Tuning a minibinder against a flavin reductase-like protein

The target, a flavin reductase like domain-containing protein: MTQLIEIAKPPEIPDRLKRVLRFTPAPVSIVTSFDEFGEPVGLAMSAIMPVALEPCSMAISINRDGSAYRHVRAAGLFCVNLLNSATEPHFRPFCDPRLREQRFKDPAWKVHEGLWYLDDAPASIFCRIEQVAQYGTHDVVIGKVFDMFSSGDQDILGWGDGSLGRLLPVTPH

The starting binder, 72 residues long: MTLREEFEKAAKEFLKIAKEEGKEGLTSDEKLELLYEYWKENLDTDNVSEDEISDEMAFIYMTYPEMGGVIV

Predicted complex (target, then binder):
């Protein structure tokens, strides 16, 4: 009687999901807010999405372990800063704590309604928090858009395979 | 093994050790600083630039919610 081959267990679902999402094109941003002294705080994230146009709204998924989390929640305000080639150098300091002191030093950072934004960004979207849903390690935060600035640049960067990049059309043109 | 694969493998081991040692309550910045030290101690980084390490840190930060980033 032939012995059955032992079937290897698949990786756990979190690892399987991370593997799929790694290659899934995503938006990317520097999300900014401010602390109790009005000083800027921010984080890099890809978990941003539009919610609706009525009300005009954005959602972010923010990790409660992040250094910016308590400040975003206390301020009740956040700005989503999209990136292009001109502004992508601002991204790395938010991913590398060794560069923390450089995060907001560049003169391209300006202030609007207490929220710091990149003057040369393709878009900066200013949100007031209206709803929060706690889930696992994260809060899903829904903000009503109350203002925005845009350079009009349509070459907006995304995130995929662990890097900033561009989404290319499937068909030529 | 690519640089990305080598650094990611070590980062997964670091996260396992950090969980076993009860360091899950540290801030994202604190965990990333410990990860940097772990890489320097456990990988051959003599021919890896600080910019390359910074790129690998960004990858781990953005990919692993345990590090404070938000999954793609």
């Amino acid at each position: 009687m032939t012995q059955l081959i032992e079937i290897a267990k698949p990786p756990e679902i979190p690892d399987r999901l991370k593997r799929v999402l790694r290659f899934t094109p995503a938006p990317v941003s520097i999300v900014t807010s401010f602390d109790e002294f009005g000083e800027p705080v921010g984080l890099a994230m890809s978990a941003i999405m539009p919610v609706a146009l009525e009300p005009c709204s954005m959602a972010i998924s923010i990790n409660r372990d992040g250094s910016a989390y308590r400040h975003v929640r206390a301020a009740g305000l956040f700005c989503v800063n999209l990136l292009n080639s001109a502004t992508e150098p601002h991204f790395r300091p938010f991913c590398d704590p060794r560069l923390r002191e450089q995060r907001f030093k560049d003169p391209a950072w300006k202030v609007h309604e207490g929220l710091w934004y990149l003057d040369d960004a393709p878009a900066s979207i200013f949100c007031r928090i209206e709803q929060v849903a706690q889930y696992g390690t994260h809060d899903v935060v829904i903000g009503k858009v109350f203002d925005m600035f845009s350079s009009g640049d349509q070459d907006i960067l995304g995130w995929g395979d662990g890097s900033l990049g561009r989404l290319l059309p499937v068909t030529p043109h | 093994m690519t640089l990305r694969e080598e650094f990611e493998k070590a980062a997964k081991e670091f996260l396992k050790i950090a969980k076993e040692e009860g360091k899950e309550g540290l801030t994202s910045d604190e965990k990333l600083e410990l990860l940097y030290e772990y890489w320097k101690e456990n990988l051959d980084t003599d021919n890896v630039s600080e910019d390359e390490i910074s790129d690998e840190m960004a990858f781990i930060y953005m990919t692993y919610p345990e590090m404070g980033g938000v999954i793609v």

The site combines a largely nonpolar patch (target Ala44, Met45, Phe91, Cys95 and Trp159) with positive charges (target Lys18, Arg22, Arg92, Arg98, Arg100 and Arg103). The binder's third helix covers the patch, while its second helix rests on target Pro97. All structures and effects described here are model predictions, untested by experiment.

Each step alters the parent sequence, meaning the best design so far, and is compared with it. Residues belong to the binder unless marked as the target's.

1. What happens with tyrosine in place of Arg4 and Met57, glutamate in place of Tyr36 and leucine in place of Val72? Result: The modelled interface deteriorates. Tyr4 removes a like-charge pairing with target Arg22 and Tyr57 reaches target Arg98, but Asp29 and Glu33 stop packing against target Pro97, which may outweigh those gains.

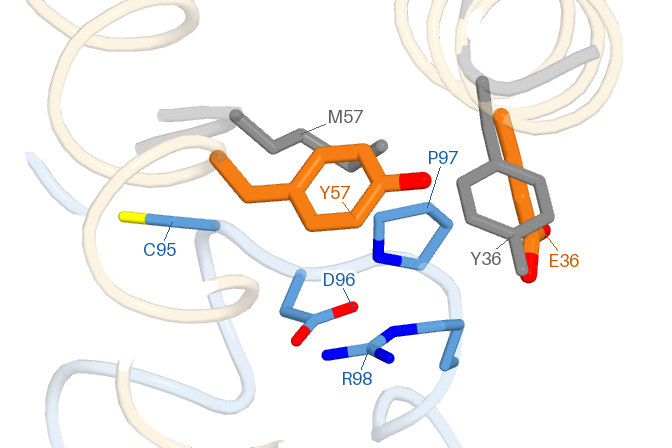
Tyrosine in place of Met57 and glutamate in place of Tyr36, with old side chains gray, new ones orange and target Cys95 through Arg98 blue. Dashes in these pictures mark polar contacts in a single prediction; only those that persist from model to model count as bonds in the text.

2. What about asparagine in place of Asp29, tryptophan in place of Glu50 and methionine in place of Ile71? Result: The step is predicted to be neutral. Salt bridges to target Arg98, Arg100 and Arg103 disappear. Perhaps in compensation, Asn29 hydrogen-bonds to target Arg103 and Trp50 lies against target Arg98 and Leu99.

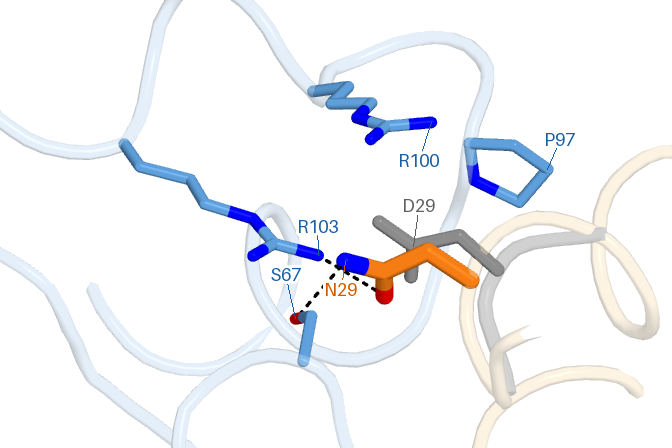
Asparagine in place of Asp29, with target Pro97, Arg100 and Arg103.

3. How does the third helix respond to arginine in place of Glu50, serine in place of Asp55, leucine in place of Tyr61 and phenylalanine in place of Tyr64? Result: The modelled interface holds level. It loses salt bridges to target Arg92 and Arg98 and a hydrogen bond to target Ala44. New contacts from Ile53 and Ser54 to target Arg98 may offset this.

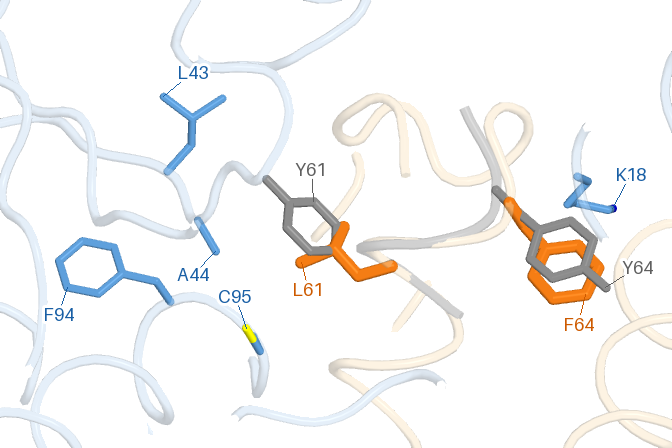
Leucine in place of Tyr61 and phenylalanine in place of Tyr64, with target Lys18, Ala44 and Cys95.

4. What follows from arginine in place of Glu24, threonine in place of Tyr64 and alanine in place of Val72? Result: The predicted effect is neutral. Loop position 24 has no steady contact either way. The smaller Thr64 and Ala72 only graze their former partners, target Lys18 and Leu21, while Thr63 gains a backbone hydrogen bond to that lysine.

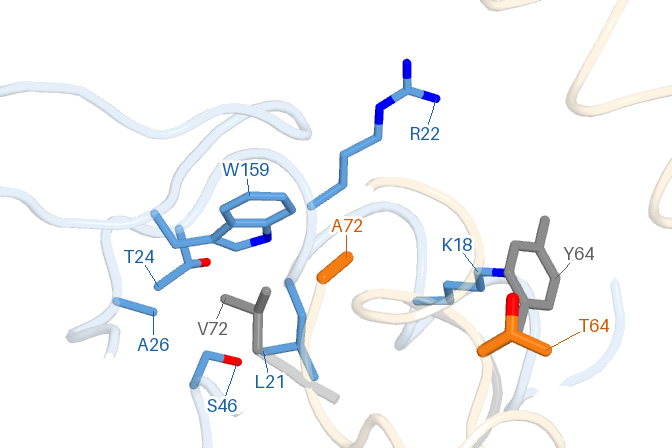
Alanine in place of Val72 and threonine in place of Tyr64, with target Lys18, Leu21 and Arg22.

5. What comes of aspartate in place of Glu33, glutamate in place of Ala58 and Thr63, and leucine in place of Met67? Result: The modelled interface improves, and this becomes the parent sequence. Asp33, Glu58 and Glu63 form new salt bridges with target Arg100, Arg92 and Arg22, respectively. Glu58 also keeps alanine's contact with target Cys95 and extends to target Phe91, while Leu67 has no steady partner. Charge pairing probably helps, though no single change can be credited.

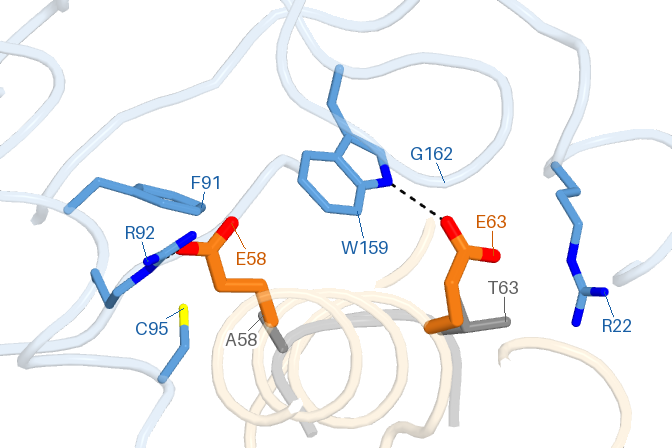
Glutamate in place of Ala58 and Thr63, with target Arg22, Phe91, Arg92 and Trp159.

6. What about aspartate in place of Glu8, tyrosine in place of Phe59, alanine in place of Glu63 and serine in place of Pro65? Result: Together they are predicted to be deleterious. Positions 8 and 63 both lose their salt bridges to target Arg22, a plausible cause. Alanine has no charge, and aspartate may be too short to reach.

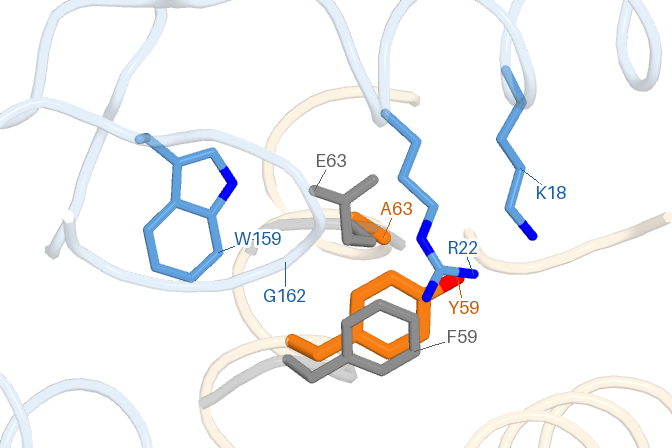
Tyrosine in place of Phe59 and alanine in place of Glu63, with target Arg22, Trp159 and Gly162.

7. How do the loops take glycine in place of Leu43, valine in place of Asp44 and proline in place of Val70? Result: The step is predicted to be beneficial, and all three changes carry forward. Positions 43 and 44 lack steady target contacts before and after. Pro70 trades valine's contacts with target Ser46, Ala47, Ser61 and His138 for target Met45. The contacts do not explain the gain.

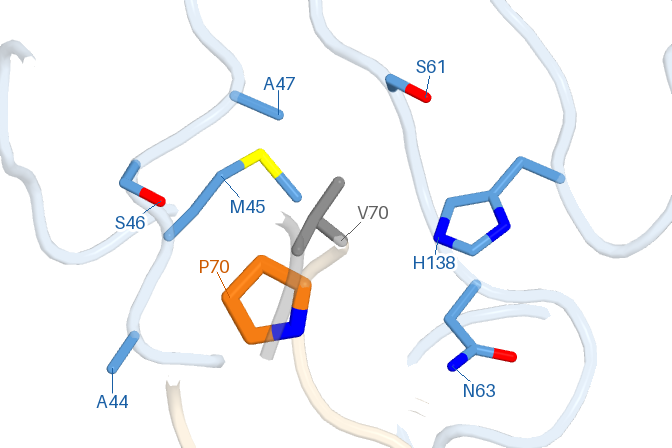
Proline in place of Val70, with target Met45, Ser46, Ala47 and His138.

8. What does phenylalanine in place of Pro65 do alone? Result: The modelled interface improves, giving a new parent sequence. The backbone hydrogen bond to target Asn63 persists, and the ring adds no packing against the target. Nearby, Tyr61 regains a hydrogen bond to target Ala44 lost in step 7. Removing a rigid proline may let the third helix settle differently.

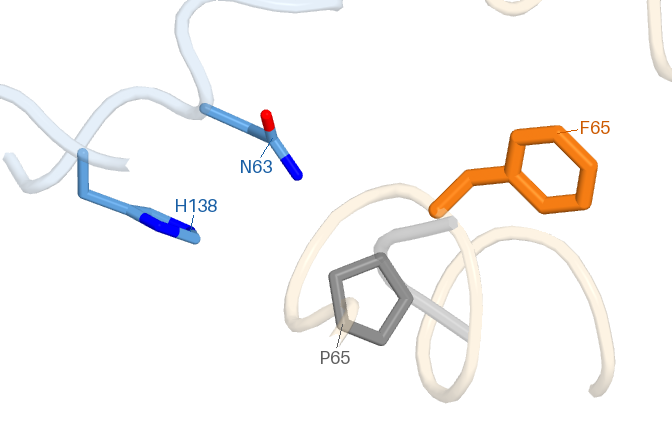
Phenylalanine in place of Pro65, with target Asn63 and His138.

9. What happens with tryptophan in place of Ser54, phenylalanine in place of Glu58 and valine in place of Met62? Result: The modelled interface deteriorates sharply. The binder can no longer be placed reliably, so its new contacts are unknown. In the parent sequence, these residues supply hydrogen bonds to target Asp96 and Arg98, a salt bridge to target Arg92 and much of the nonpolar packing.

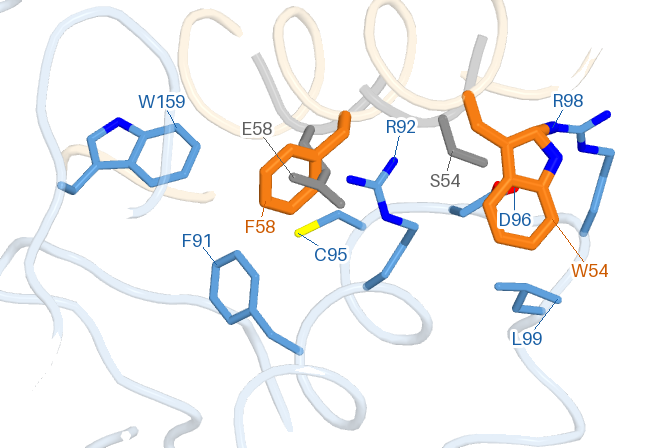
Phenylalanine in place of Glu58 and tryptophan in place of Ser54, with target Phe91, Arg92 and Asp96.

10. And tyrosine in place of Leu32, in the second helix? Result: This change is predicted to be deleterious. Tyrosine keeps the contact with target Pro97 and hydrogen-bonds to the backbone of target Cys95. However, Asp29 lets go of target Pro97 and Arg103, and Tyr61 loses its hydrogen bond, suggesting that the larger ring shifts the fit.

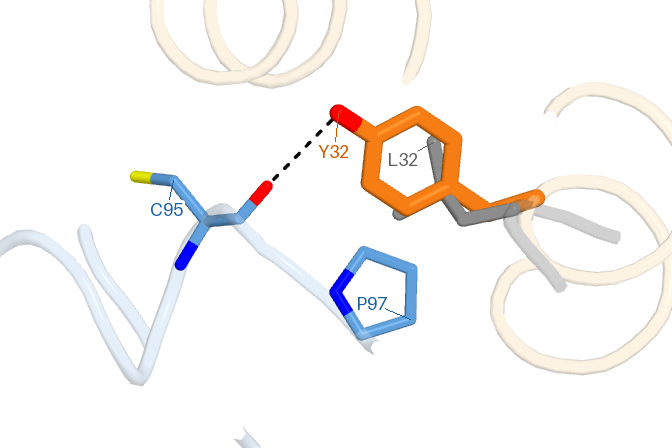
Tyrosine in place of Leu32, with target Cys95 and Pro97.

11. How does asparagine in place of Phe65 fare? Result: The modelled interface deteriorates. The backbone hydrogen bond to target Asn63 goes, as do contacts from neighboring residues to target Lys18 and His138. Proline's removal therefore seems insufficient to explain step 8; phenylalanine may support this helix better than either proline or asparagine.

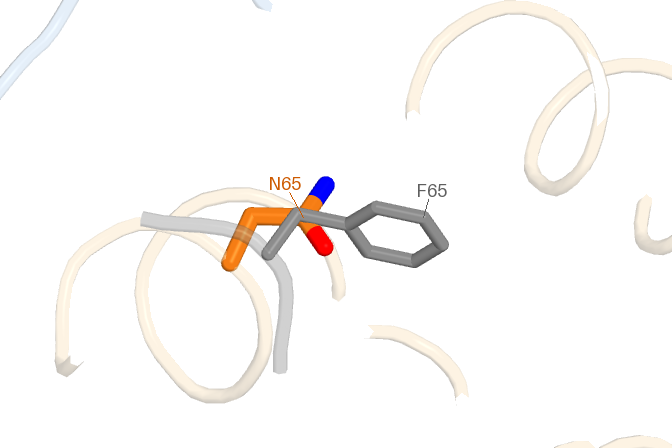
Asparagine in place of Phe65, with no target residue near enough to draw.

12. What about glutamine in place of Asp33, tryptophan in place of Glu58 and Tyr61, and glutamate in place of Phe59? Result: The combination is predicted to be strongly deleterious. Glu59 gains a salt bridge to target Arg22, but position 33 loses its bridge to target Arg100, and positions 51 and 58 lose theirs to target Arg92. The bulky tryptophans may also crowd the patch.

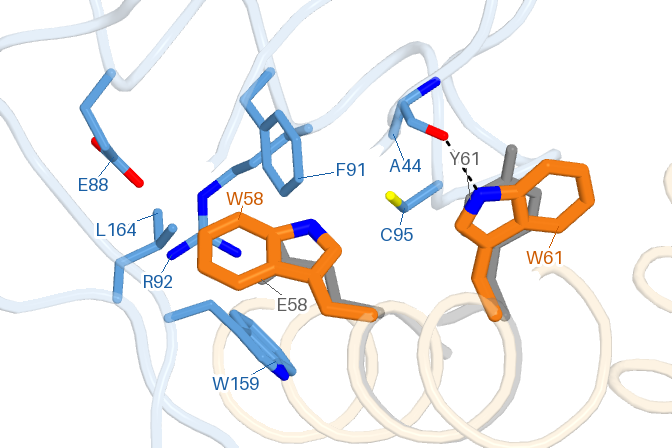
Tryptophan in place of Glu58 and Tyr61, with target Ala44, Phe91, Arg92 and Trp159.

13. What is the effect of aspartate in place of Leu26? Result: It is predicted to be neutral. The loop leucine only brushes target Asp65 and the aspartate finds no lasting partner, so little seems to be at stake.

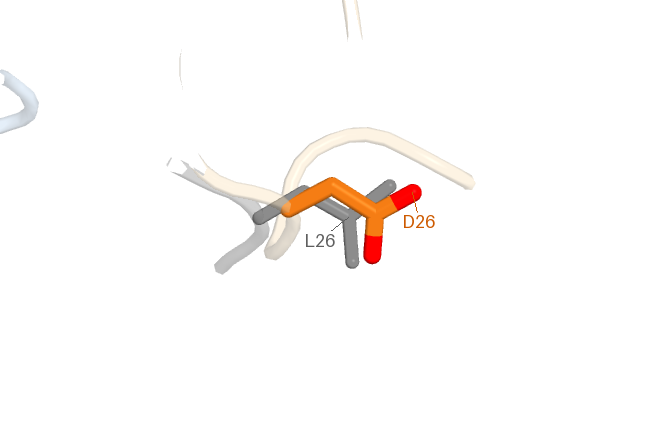
Aspartate in place of Leu26, with no target residue within drawing range.

14. How about lysine in place of Ser54? Result: With this single change, the modelled interface deteriorates. Lysine reaches target Leu99 but gives up serine's hydrogen bonds to target Asp96 and Arg98. A long, positive side chain probably fits poorly beside target Arg92 and Arg98.

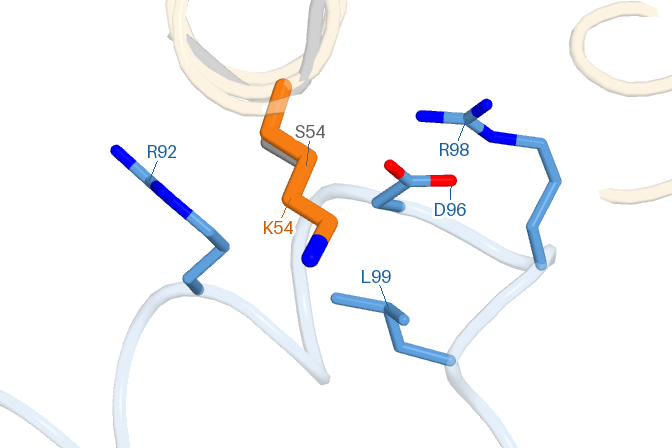
Lysine in place of Ser54, with target Arg92, Asp96, Arg98 and Leu99.

15. What follows from glutamine in place of Thr27, serine in place of Asp29, valine in place of Glu58 and tryptophan in place of Phe59? Result: The predicted effect is deleterious. Positions 27 and 59 keep their partners. The likelier cost is in salt bridges, lost between position 29 and target Arg103, and between positions 51 and 58 and target Arg92.

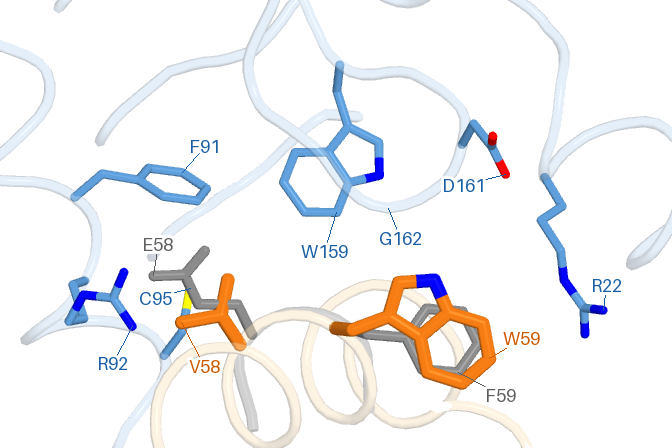
Valine in place of Glu58 and tryptophan in place of Phe59, with target Arg22, Arg92 and Cys95.

16. What comes of leucine in place of Asp29, tyrosine in place of Ser54 and glutamine in place of Glu63? Result: The modelled interface deteriorates greatly. Tyr54 swaps hydrogen bonds for broader packing, Leu29 cannot pair with target Arg103, and target Arg22 loses its salt bridges to positions 8 and 63. Any of these losses could contribute.

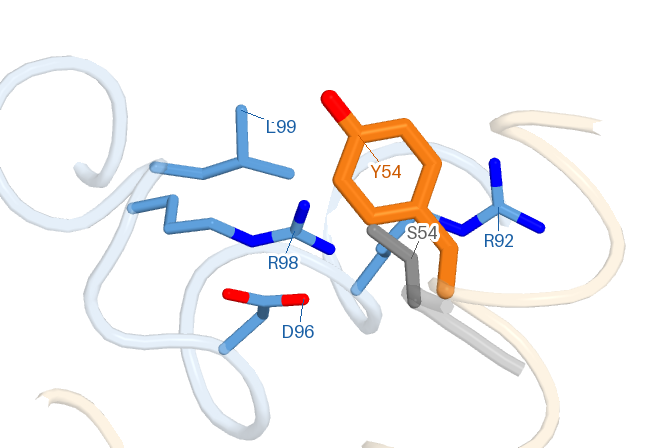
Tyrosine in place of Ser54, with target Arg92, Asp96, Arg98 and Leu99.

The best design combines steps 5, 7 and 8, which introduce Asp33, Gly43, Val44, Glu58, Glu63, Phe65, Leu67 and Pro70. Its interface is confidently modelled and predicted to be far better than the starting one.

Its sequence: MTLREEFEKAAKEFLKIAKEEGKEGLTSDEKLDLLYEYWKENGVTDNVSEDEISDEMEFIYMEYFELGGPIV

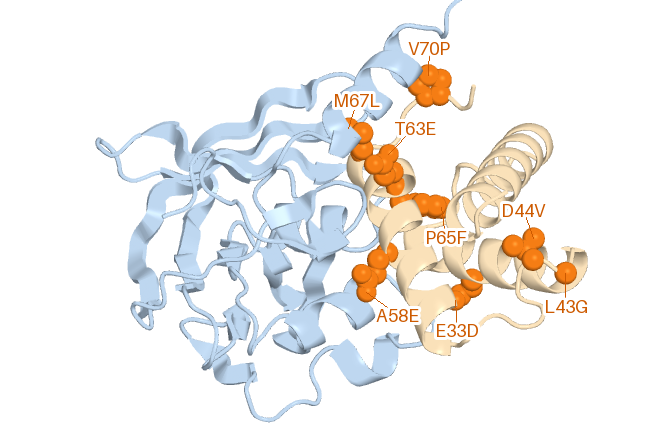
The final complex, with the target pale blue, the binder pale orange and side chains that differ from the start as orange spheres.

Against this target, the predictions favor acidic side chains around a nonpolar center. Glu58 pairs with target Arg92, Glu8 and Glu63 with target Arg22, and Asp29 and Asp33 with target Arg103 and Arg100, though these positions change only in groups. Some salt bridges appear replaceable, since those at 29, 50 and 55 vanish in neutral steps. Tyr61 and Met62 cover the nonpolar patch.

Single changes give the clearest preferences: small, hydrogen-bonding serine over lysine at 54, leucine over tyrosine at 32, and phenylalanine over proline or asparagine at 65. The predictions also argue against large side chains at 54, hydrophobic replacements for Glu58, and removing the acids that face target Arg22.